The target is an SRPBCC domain-containing protein from Caulobacteraceae.

Target sequence: MAFRVEYRIGIKATSDAIWEVLSDLEFWGTWNPIHPKASGKIGIGQPLALRETIPGLPERDFNATVVEWVPRQQLIWAEKRGFMSRSVRYFEIEELDPGSCIFAIGEIFEGALGEVEGKRTKRVRKAAFEQLAEALRAKVEA

Starting nanobody, numbered sequentially along the chain: EVQLVESGGGVVQPGGSLRLSCVASRINYDFEFMAWYRQTPGNQRDWLATIRLSGTALYADSVKGRFTVSRDNAKNTVYLQMNSLRPEDTALYYCRDVTRNYWGQGTLVTVSS

This is the structural model for those sequences.
Amino acid sequence: MAFRVEYRIGIKATSDAIWEVLSDLEFWGTWNPIHPKASGKIGIGQPLALRETIPGLPERDFNATVVEWVPRQQLIWAEKRGFMSRSVRYFEIEELDPGSCIFAIGEIFEGALGEVEGKRTKRVRKAAFEQLAEALRAKVEA
Amino acid sequence: EVQLVESGGGVVQPGGSLRLSCVASRINYDFEFMAWYRQTPGNQRDWLATIRLSGTALYADSVKGRFTVSRDNAKNTVYLQMNSLRPEDTALYYCRDVTRNYWGQGTLVTVSS
């Protein structure tokens, strides 16, 4: 079984506009409150290097592997967190109408230790995802 | 480990319809992201659609309006309904558990007169 944390928000922008901001990893530090540093190429199997700053958790640097991406719709990466601990982060954009999208950010925690970690930290992670989503909305709607 | 088994492929006339199925081998399998792809000879696999556990779906522009992905969580099954089929839809069709990167063996769809 797996444990999931997710936040969803409406954004009054095109999927292209949201994707341009989301896919530009080098510029995440200018807007993204939970990833002040990010680098790598978005492509299946490609490594990403990230810094994570979530209030209530230790700051950390980690590597992830892109497992799927679809322009204007999805970015999904996987991270081996340790013994019996893995997570999958996803970003999704669902275009409802021109200039109106639902943006989702979430993470799936797998493995016995991964699920425990996810459950223990759910509140602070959901709050962090809300902050990221709101910052993205502000960036693209400005 | 999970095994994914596609079925429902076959030969169909242009303009026809087919419904593909993808069955996961484990009871209580959590497959938050399930996706369909297709592959023609000499080409990479093309993404077609992704469906969430909730039933929310995303589609490639090339199939939007013609293909519909759905799921029956009680049966651990994901479906791809393909309508208004064209000869260029001829391909080997795969399902995938995106989160865990498990692939099925594929089911062949041939659209020809």
């Amino acid at each position: 079984m797996a444990f999931r944390v997710e936040y969803r928000i409406g954004i009054k922008a095109t999927s292209d506009a949201i994707w341009e901001v989301l896919s530009d990893l080098e510029f995440w530090g200018t807007w993204n409150p939970i990833h002040p540093k990010a680098s790598g190429k978005i492509g299946i199997g490609q490594p990403l290097a990230l810094r994570e700053t979530i209030p209530g958790l230790p700051e950390r640097d980690f590597n992830a592997t892109v497992v799927e991406w679809v322009p204007r719709q999805q970015l999904i990466w996987a991270e081996k967190r340790g013994f019996m601990s893995r997570s999958v982060r996803y970003f999704e954009i669902e275009e409802l109408d021109p200039g109106s999208c639902i943006f989702a950010i979430g993470e799936i925690f797998e493995g016995a230790l991964g699920e425990v970690e996810g459950k223990r930290t759910k509140r602070v992670r959901k709050a962090a995802f809300e902050q990221l989503a709101e910052a993205l909305r502000a960036k693209v709607e400005a | 480990e999970v095994q994914l088994v596609e079925s429902g492929g076959g030969v169909v006339q242009p303009g026809g319809s087919l419904r593909l199925s993808c069955v996961a081998s484990r009871i209580n399998y959590d497959f938050e992201f399930m996706a369909w792809y297709r592959q023609t000879p000499g080409n990479q696999r093309d993404w077609l659609a992704t469906i969430r556990l909730s039933g929310t779906a995303l589609y490639a522009d090339s199939v939007k309006g013609r293909f519909t992905v759905s799921r029956d969580n009680a049966k651990n099954t994901v479906y791809l309904q393909m309508n208004s089929l064209r000869p260029e839809d001829t391909a080997l069709y795969y399902c995938r558990d995106v989160t865990r990167n498990y692939w099925g063996q594929g089911t062949l769809v041939t659209v020809s007169s």

All structures and binding outcomes here are computed predictions, not measurements.

## Mutant 1: position 58

The first mutation is L58->F, in CDR2 of the binder, where the leucine lies against target Q74, E92 and E94. The mutant is predicted to bind more tightly than the starting design and becomes the reference, the design that later mutants are built on and compared with. F58 keeps those contacts and also reaches target Q73. The broad ring probably covers more of the carbon portions of these polar side chains.

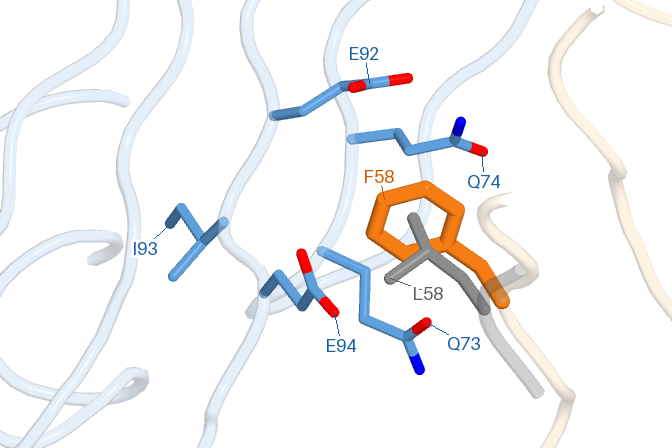
L58->F beside target Q73, Q74, E92 and E94, with the old side chain in gray, the new one in orange and the target's residues in blue. The close-ups each come from a single predicted structure, whose polar contacts are dashed; the description keeps to bonds found in a majority of the models.

## Mutant 2: positions 30, 56 and 58

D30->M in CDR1 joins T56->N and F58->Q in CDR2. D30 rests on target M1, T56 grazes E94, and F58 covers Q73, Q74, E92 and E94. Predicted binding is about the same, so the reference stays. M30 meets target A2 and I108, and N56 remains peripheral. Q58 keeps only the Q73 contact but hydrogen-bonds to the target's I93 backbone, while binder T50 gains a hydrogen bond to Q74. These gains may offset the loss of the ring.

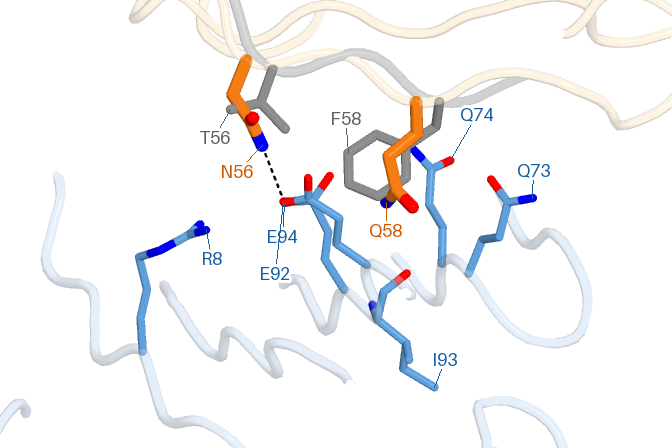
F58->Q and T56->N near target R8, Q73, Q74, I93 and E94.

## Mutant 3: positions 29 and 99

Y29->S replaces a CDR1 tyrosine that only brushes target M1. T99->V changes a CDR3 residue that sits on target V88 and makes a backbone hydrogen bond to R86. This pair is predicted to bind more tightly, and both mutations enter the reference. S29 makes no lasting contact, while V99 keeps the threonine's interactions and adds target I108. Swapping a hydroxyl for a methyl plausibly suits this hydrophobic spot, though the serine may also contribute.

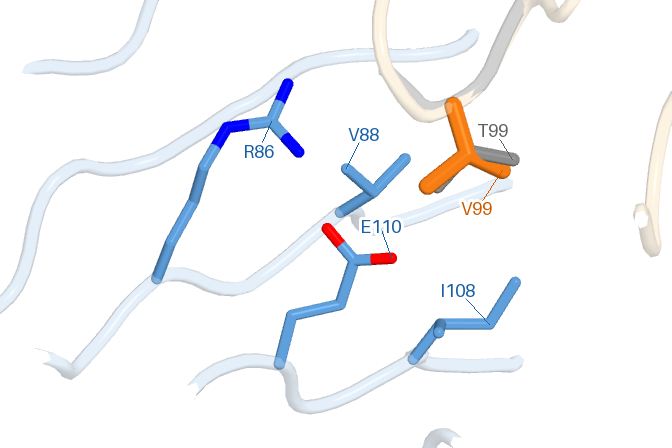
T99->V among target R86, V88, I108 and E110.

## Mutant 4: positions 56 and 58

T56->S trims a residue at the fringe of target E94, and F58->L removes the ring that now contacts Q73, E92 and E94. The prediction is weaker binding, and neither is kept. S56 is as marginal as the threonine was. L58 touches target Q74 and E94, and binder R52 stops packing against E92. Thinner coverage of this patch is a likely cause, in line with mutant 1.

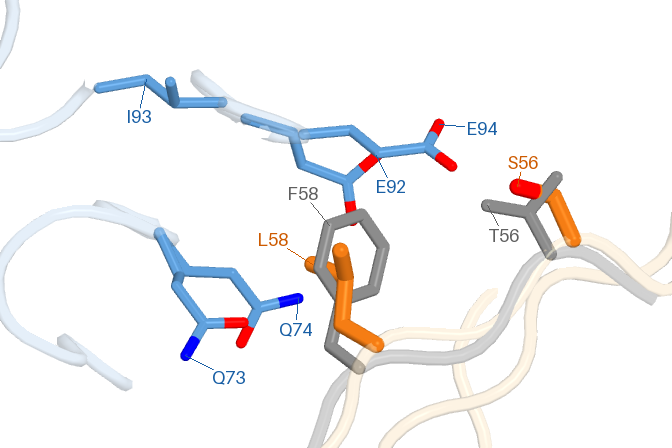
F58->L and T56->S beside target Q73, Q74, E92 and E94.

## Mutant 5: positions 33 and 56

F33->V is paired with T56->I. In CDR1, F33 nestles among target I76, Y90, E92 and I108, whereas T56 hardly reaches E94. The mutant is predicted to bind far more weakly and is dropped. V33 retains just a glancing contact with I108, I56 stays at the edge, and binder E32 loses its packing on target R4. Valine is probably too short to fill this largely hydrophobic site, although the two mutations are not tested apart.

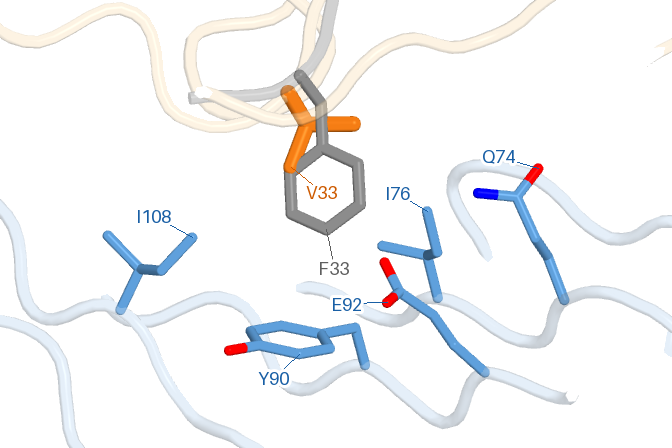
F33->V facing target I76, Y90, E92 and I108.

## Mutant 6: position 100

R100->Y alters a CDR3 arginine that lies along target E110 and forms a salt bridge with it. Predicted binding weakens, so the arginine stays. The tyrosine still leans on E110 but has no positive charge to offer, which suggests that the charge pairing matters beyond simple contact.

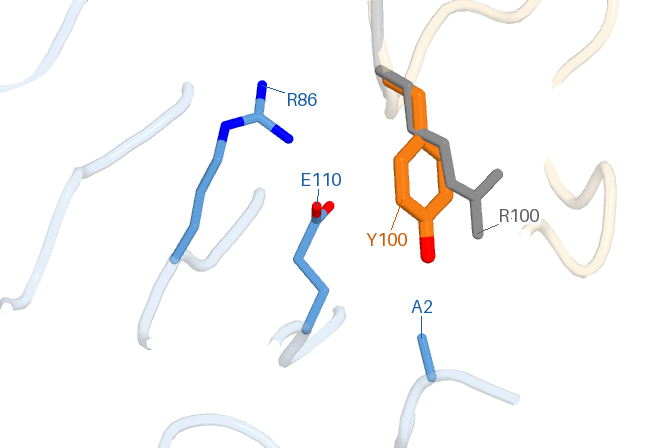
R100->Y near target A2, R86 and E110.

## Mutant 7: positions 50, 56 and 58

Three CDR2 mutations come together: T50->N, T56->S and F58->L. T50 and T56 make only light contact with target Q74 and E94 respectively, and F58 lies over Q73, E92 and E94. The trio is predicted to bind more tightly and becomes the reference.

N50 hydrogen-bonds to target Q74, and L58 rests on E92 and E94. Elsewhere in the binder, W47 gains packing on Q73 and Q74 and R26 forms a salt bridge with E110, while F33 and R52 lose packing on E92. Only T50->N separates this design from mutant 4, so it accounts for the turnaround. The asparagine amide probably reaches Q74 more readily than threonine's shorter side chain.

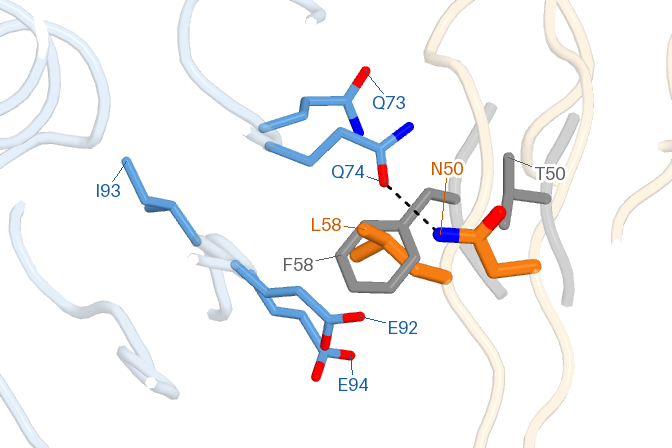
F58->L and T50->N beside target Q73, Q74, E92 and E94.

## Mutant 8: positions 29, 58 and 100

This mutant carries S29->N, L58->E and R100->H. S29 skims target M1, L58 sits on E92 and E94, and R100 pairs with E110. Much weaker binding is predicted, and the reference is unchanged. No reliable pose emerges, so new contacts cannot be read. A glutamate next to the target's glutamates would be expected to repel them, and a mostly neutral histidine is a poor partner for E110, but the blame cannot be divided.

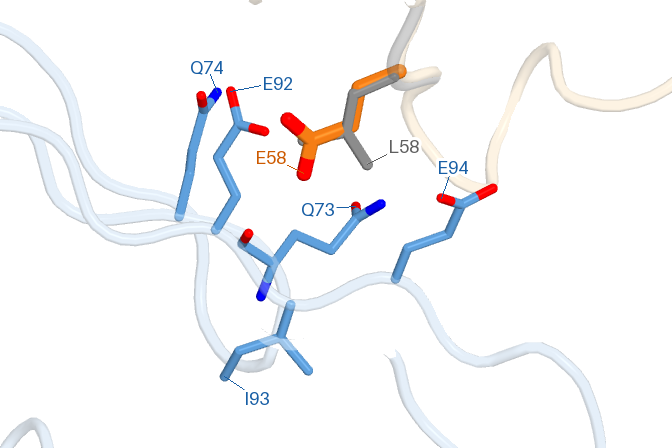
L58->E, with the mutant laid onto the reference's pose, near target Q73, Q74, E92 and E94.

## Mutant 9: positions 29 and 99

S29->Y and V99->T restore the starting residues. S29 lies just within reach of target M1, and V99 contacts I108 and E110, with a backbone hydrogen bond to R86. The mutant is predicted to bind far more weakly, so S29 and V99 remain. Y29 finds no steady partner. T99 keeps the backbone bond but touches V88 in place of I108 and E110, and binder R26 loses its salt bridge. As in mutant 3, a nonpolar contact with I108 appears useful, but again the two positions change together.

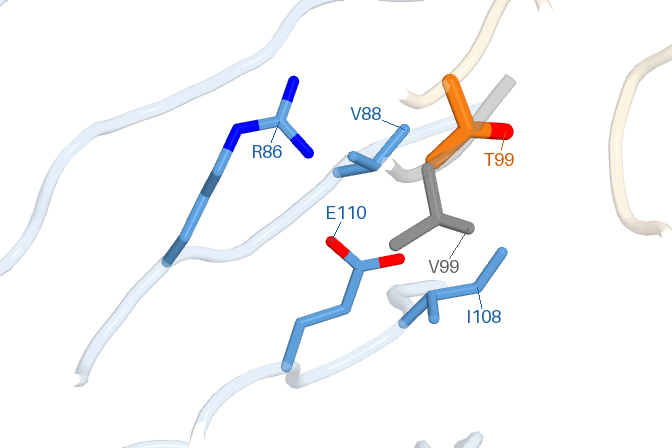
V99->T among target R86, V88, I108 and E110.

## Mutant 10: positions 50, 52 and 53

N50->T, R52->F and L53->Y all fall in CDR2. N50 hydrogen-bonds to target Q74, and L53 has no regular contact. R52 forms salt bridges with target E6 and E92 and both packs against and hydrogen-bonds to Y90, despite the like charge of nearby R4. Predicted binding falls sharply, and the mutant is discarded. It yields no trustworthy pose. Phenylalanine cannot replace the arginine's polar interactions, and undoing N50 probably adds to the cost.

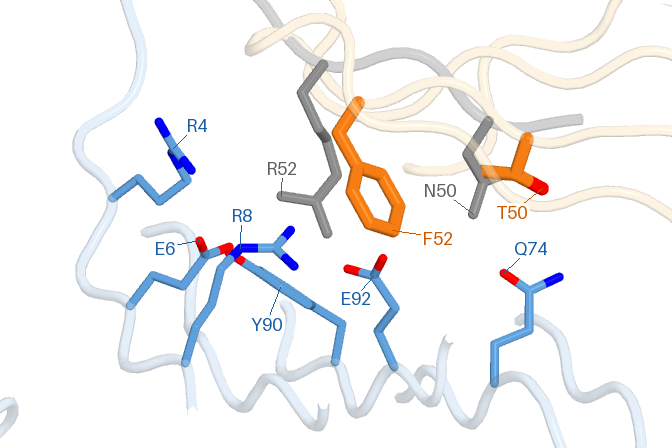
R52->F and N50->T near target E6, Q74, Y90 and E92.

## Mutant 11: position 58

L58->I reshapes the side chain lying on target E92 and E94 without changing its size. It is predicted to bind more weakly, and leucine is retained. I58 touches only E92, and the salt bridge from binder R26 to target E110 disappears. Branching closer to the backbone may keep isoleucine from spanning both glutamates.

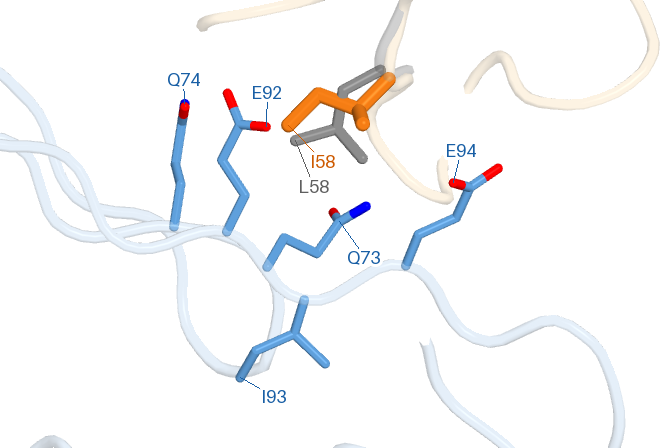
L58->I beside target E92, I93 and E94.

## Mutant 12: positions 32 and 33

E32->I and F33->L are neighbors in CDR1. E32 packs against target R4 and I108 and forms a salt bridge with R4, while F33 contacts I76, Y90 and I108. The prediction is far weaker binding, and the reference stands. I32 meets target Y90 and I108, L33 turns up against E68, and binder R52 loses its hydrogen bond to Y90. Losing both the charge partner for R4 and the ring seems to unsettle the center of the interface.

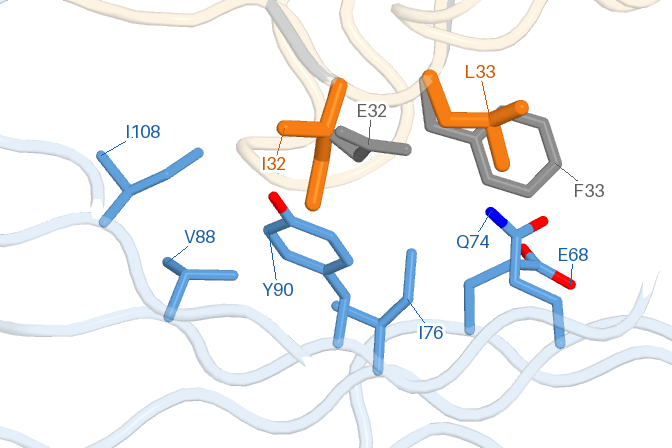
F33->L and E32->I, with the old binder laid onto the new pose, near target E68, I76, Y90 and I108.

## Mutant 13: positions 33, 52 and 59

Here F33->L comes with R52->K and Y59->W. F33 sits among target I76, Y90 and I108, R52 engages E6, E92 and Y90, and CDR2 residue Y59 makes a backbone hydrogen bond to Q73. Predicted binding is essentially unchanged, and the mutations are not adopted.

L33 holds only I108. K52 preserves the salt bridges and the packing on Y90, though not the hydrogen bond, and W59 keeps the backbone bond. Binder D61 gains a backbone hydrogen bond to target Q73, while R26 loses E110. Positive charge thus looks like the main need at 52. Leucine at 33 is tolerable in this company, which points to E32->I, or its combination with leucine, as the trouble in mutant 12.

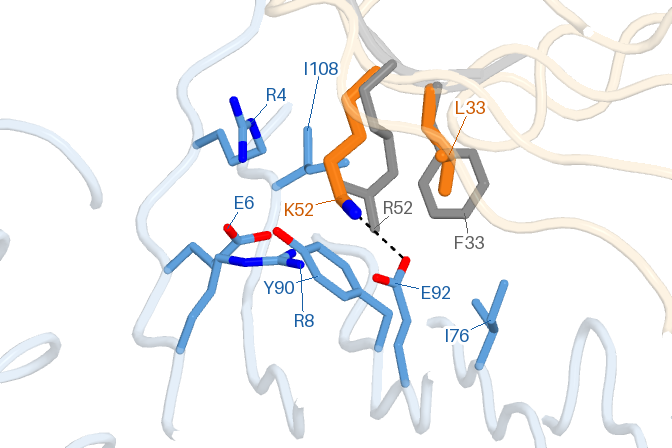
R52->K and F33->L among target E6, I76, Y90, E92 and I108.

## Mutant 14: positions 29 and 50

S29->D changes the residue skimming target M1, and N50->R replaces the hydrogen-bond partner of Q74. This design is predicted to bind more weakly and is set aside. D29 stays marginal. R50 forms a salt bridge with target E92, but the Q74 bond goes, along with the binder's contacts from W47 to Q74, L58 to E92 and R26 to E110. The long arginine may disturb its neighbors to reach a glutamate that binder R52 already serves.

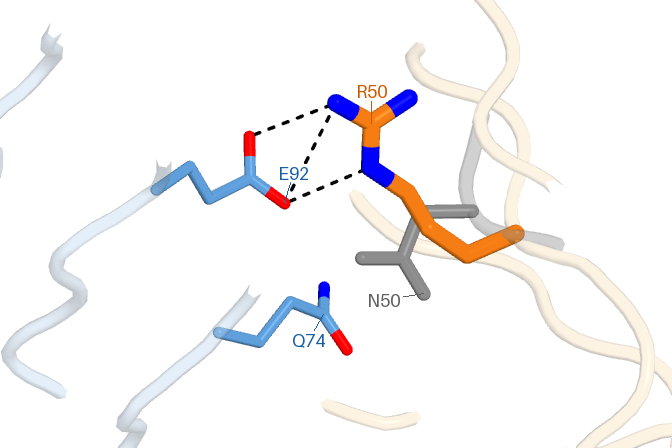
N50->R near target Q74 and E92.

## Mutant 15: positions 30, 52 and 57

The mutations are D30->N, R52->A and A57->S. D30 rests on target M1 and hydrogen-bonds to the A2 backbone, R52 ties together E6, E92 and Y90, and A57 in CDR2 has no stable contact. Binding is predicted to be far weaker, so none is carried forward. The complex has no dependable pose. Removing the charge at 52 is the likeliest cause, as in mutant 10, though it is never tested alone.

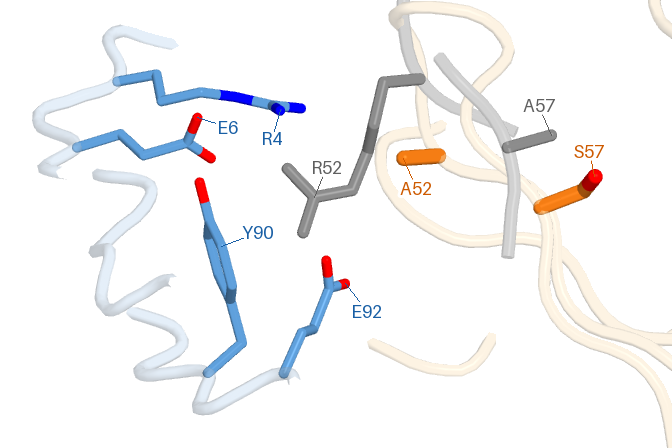
R52->A and A57->S near target R4, E6, Y90 and E92.

## Mutant 16: position 30

D30->W puts a large ring where aspartate touches target M1 and bonds to the A2 backbone. Weaker binding is predicted, and D30 is kept. W30 still lies on M1, but the hydrogen bond is gone, as is binder R26's salt bridge to E110. Unlike methionine in mutant 2, tryptophan picks up no new partner that might compensate.

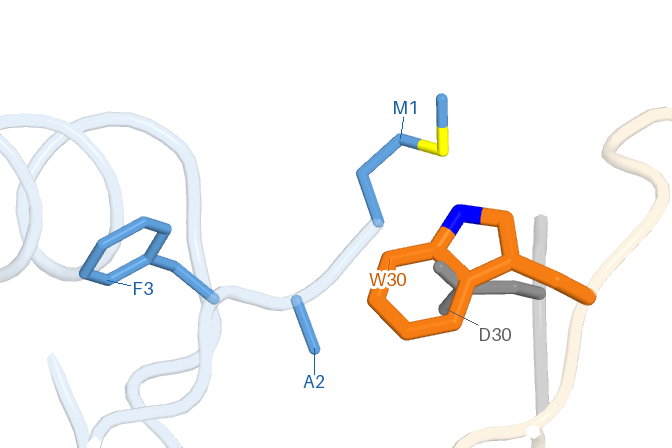
D30->W beside target M1, A2 and F3.

## Mutant 17: positions 29 and 96

S29->W accompanies R96->H in CDR3. In the reference, S29 only brushes target M1, and R96 only brushes V67 and E68. The mutant is predicted to bind much more weakly and is not kept. Neither new residue holds a contact, and the pose shifts: binder N50 now hydrogen-bonds to target E68 and R52 to Q73, while R26, E32 and Y37 lose contacts. The faint original contacts do not explain so large an effect. R96 may help through its charge near E68, or either position may shape its loop.

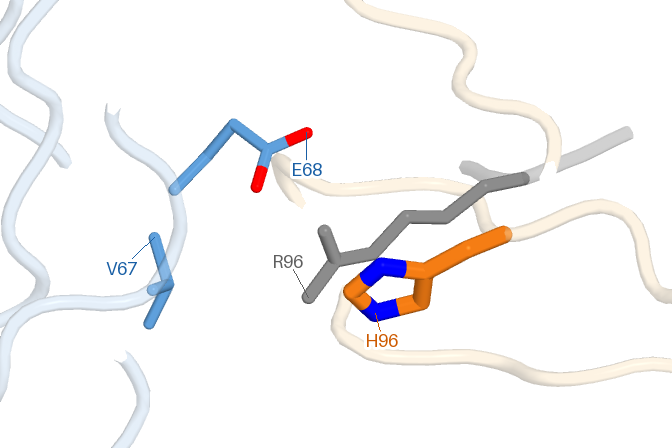
R96->H near target V67 and E68.

## What the predictions favor

The best design is mutant 7, which is predicted to bind far more tightly than the start and has a confidently modelled interface. Its net mutations are Y29->S, T50->N, T56->S and T99->V.

Final sequence: EVQLVESGGGVVQPGGSLRLSCVASRINSDFEFMAWYRQTPGNQRDWLANIRLSGSALYADSVKGRFTVSRDNAKNTVYLQMNSLRPEDTALYYCRDVVRNYWGQGTLVTVSS

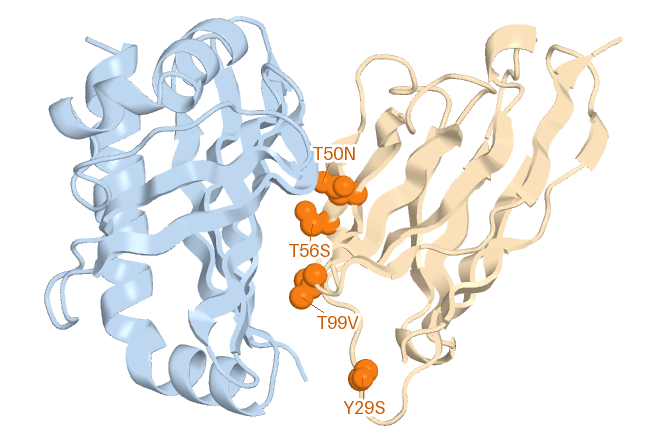
The final complex, with the target in pale blue, the binder in pale orange and side chains that differ from the start as orange spheres.

The predictions favor a binder that covers the hydrophobic patch on the target's strands and matches the charges around it. Target I76, Y90 and I108 suit a large nonpolar residue at binder position 33, with phenylalanine giving the fullest contact, and valine at 99 extends the cover of I108. The favored charges are arginine or lysine at 52 for target E6 and E92, arginine at 100 for E110, and glutamate at 32 for R4.

Asparagine at binder 50 supplies a hydrogen bond to target Q74, and aspartate at 30 supplies one to the A2 backbone. Position 58 does well with leucine or phenylalanine, though the ring is untested alongside N50. The framework contributes too, with Y37 on target E68, W47 on V70, Q73 and Q74, and D61 on R72.

The predictions disfavor isoleucine at binder 58, tyrosine at 100 and tryptophan at 30. With less certainty, because these mutations come in groups, they also argue against an uncharged residue at 32 or 52, valine at 33, arginine at 50, glutamate at 58, histidine at 96 and a bulky ring at 29.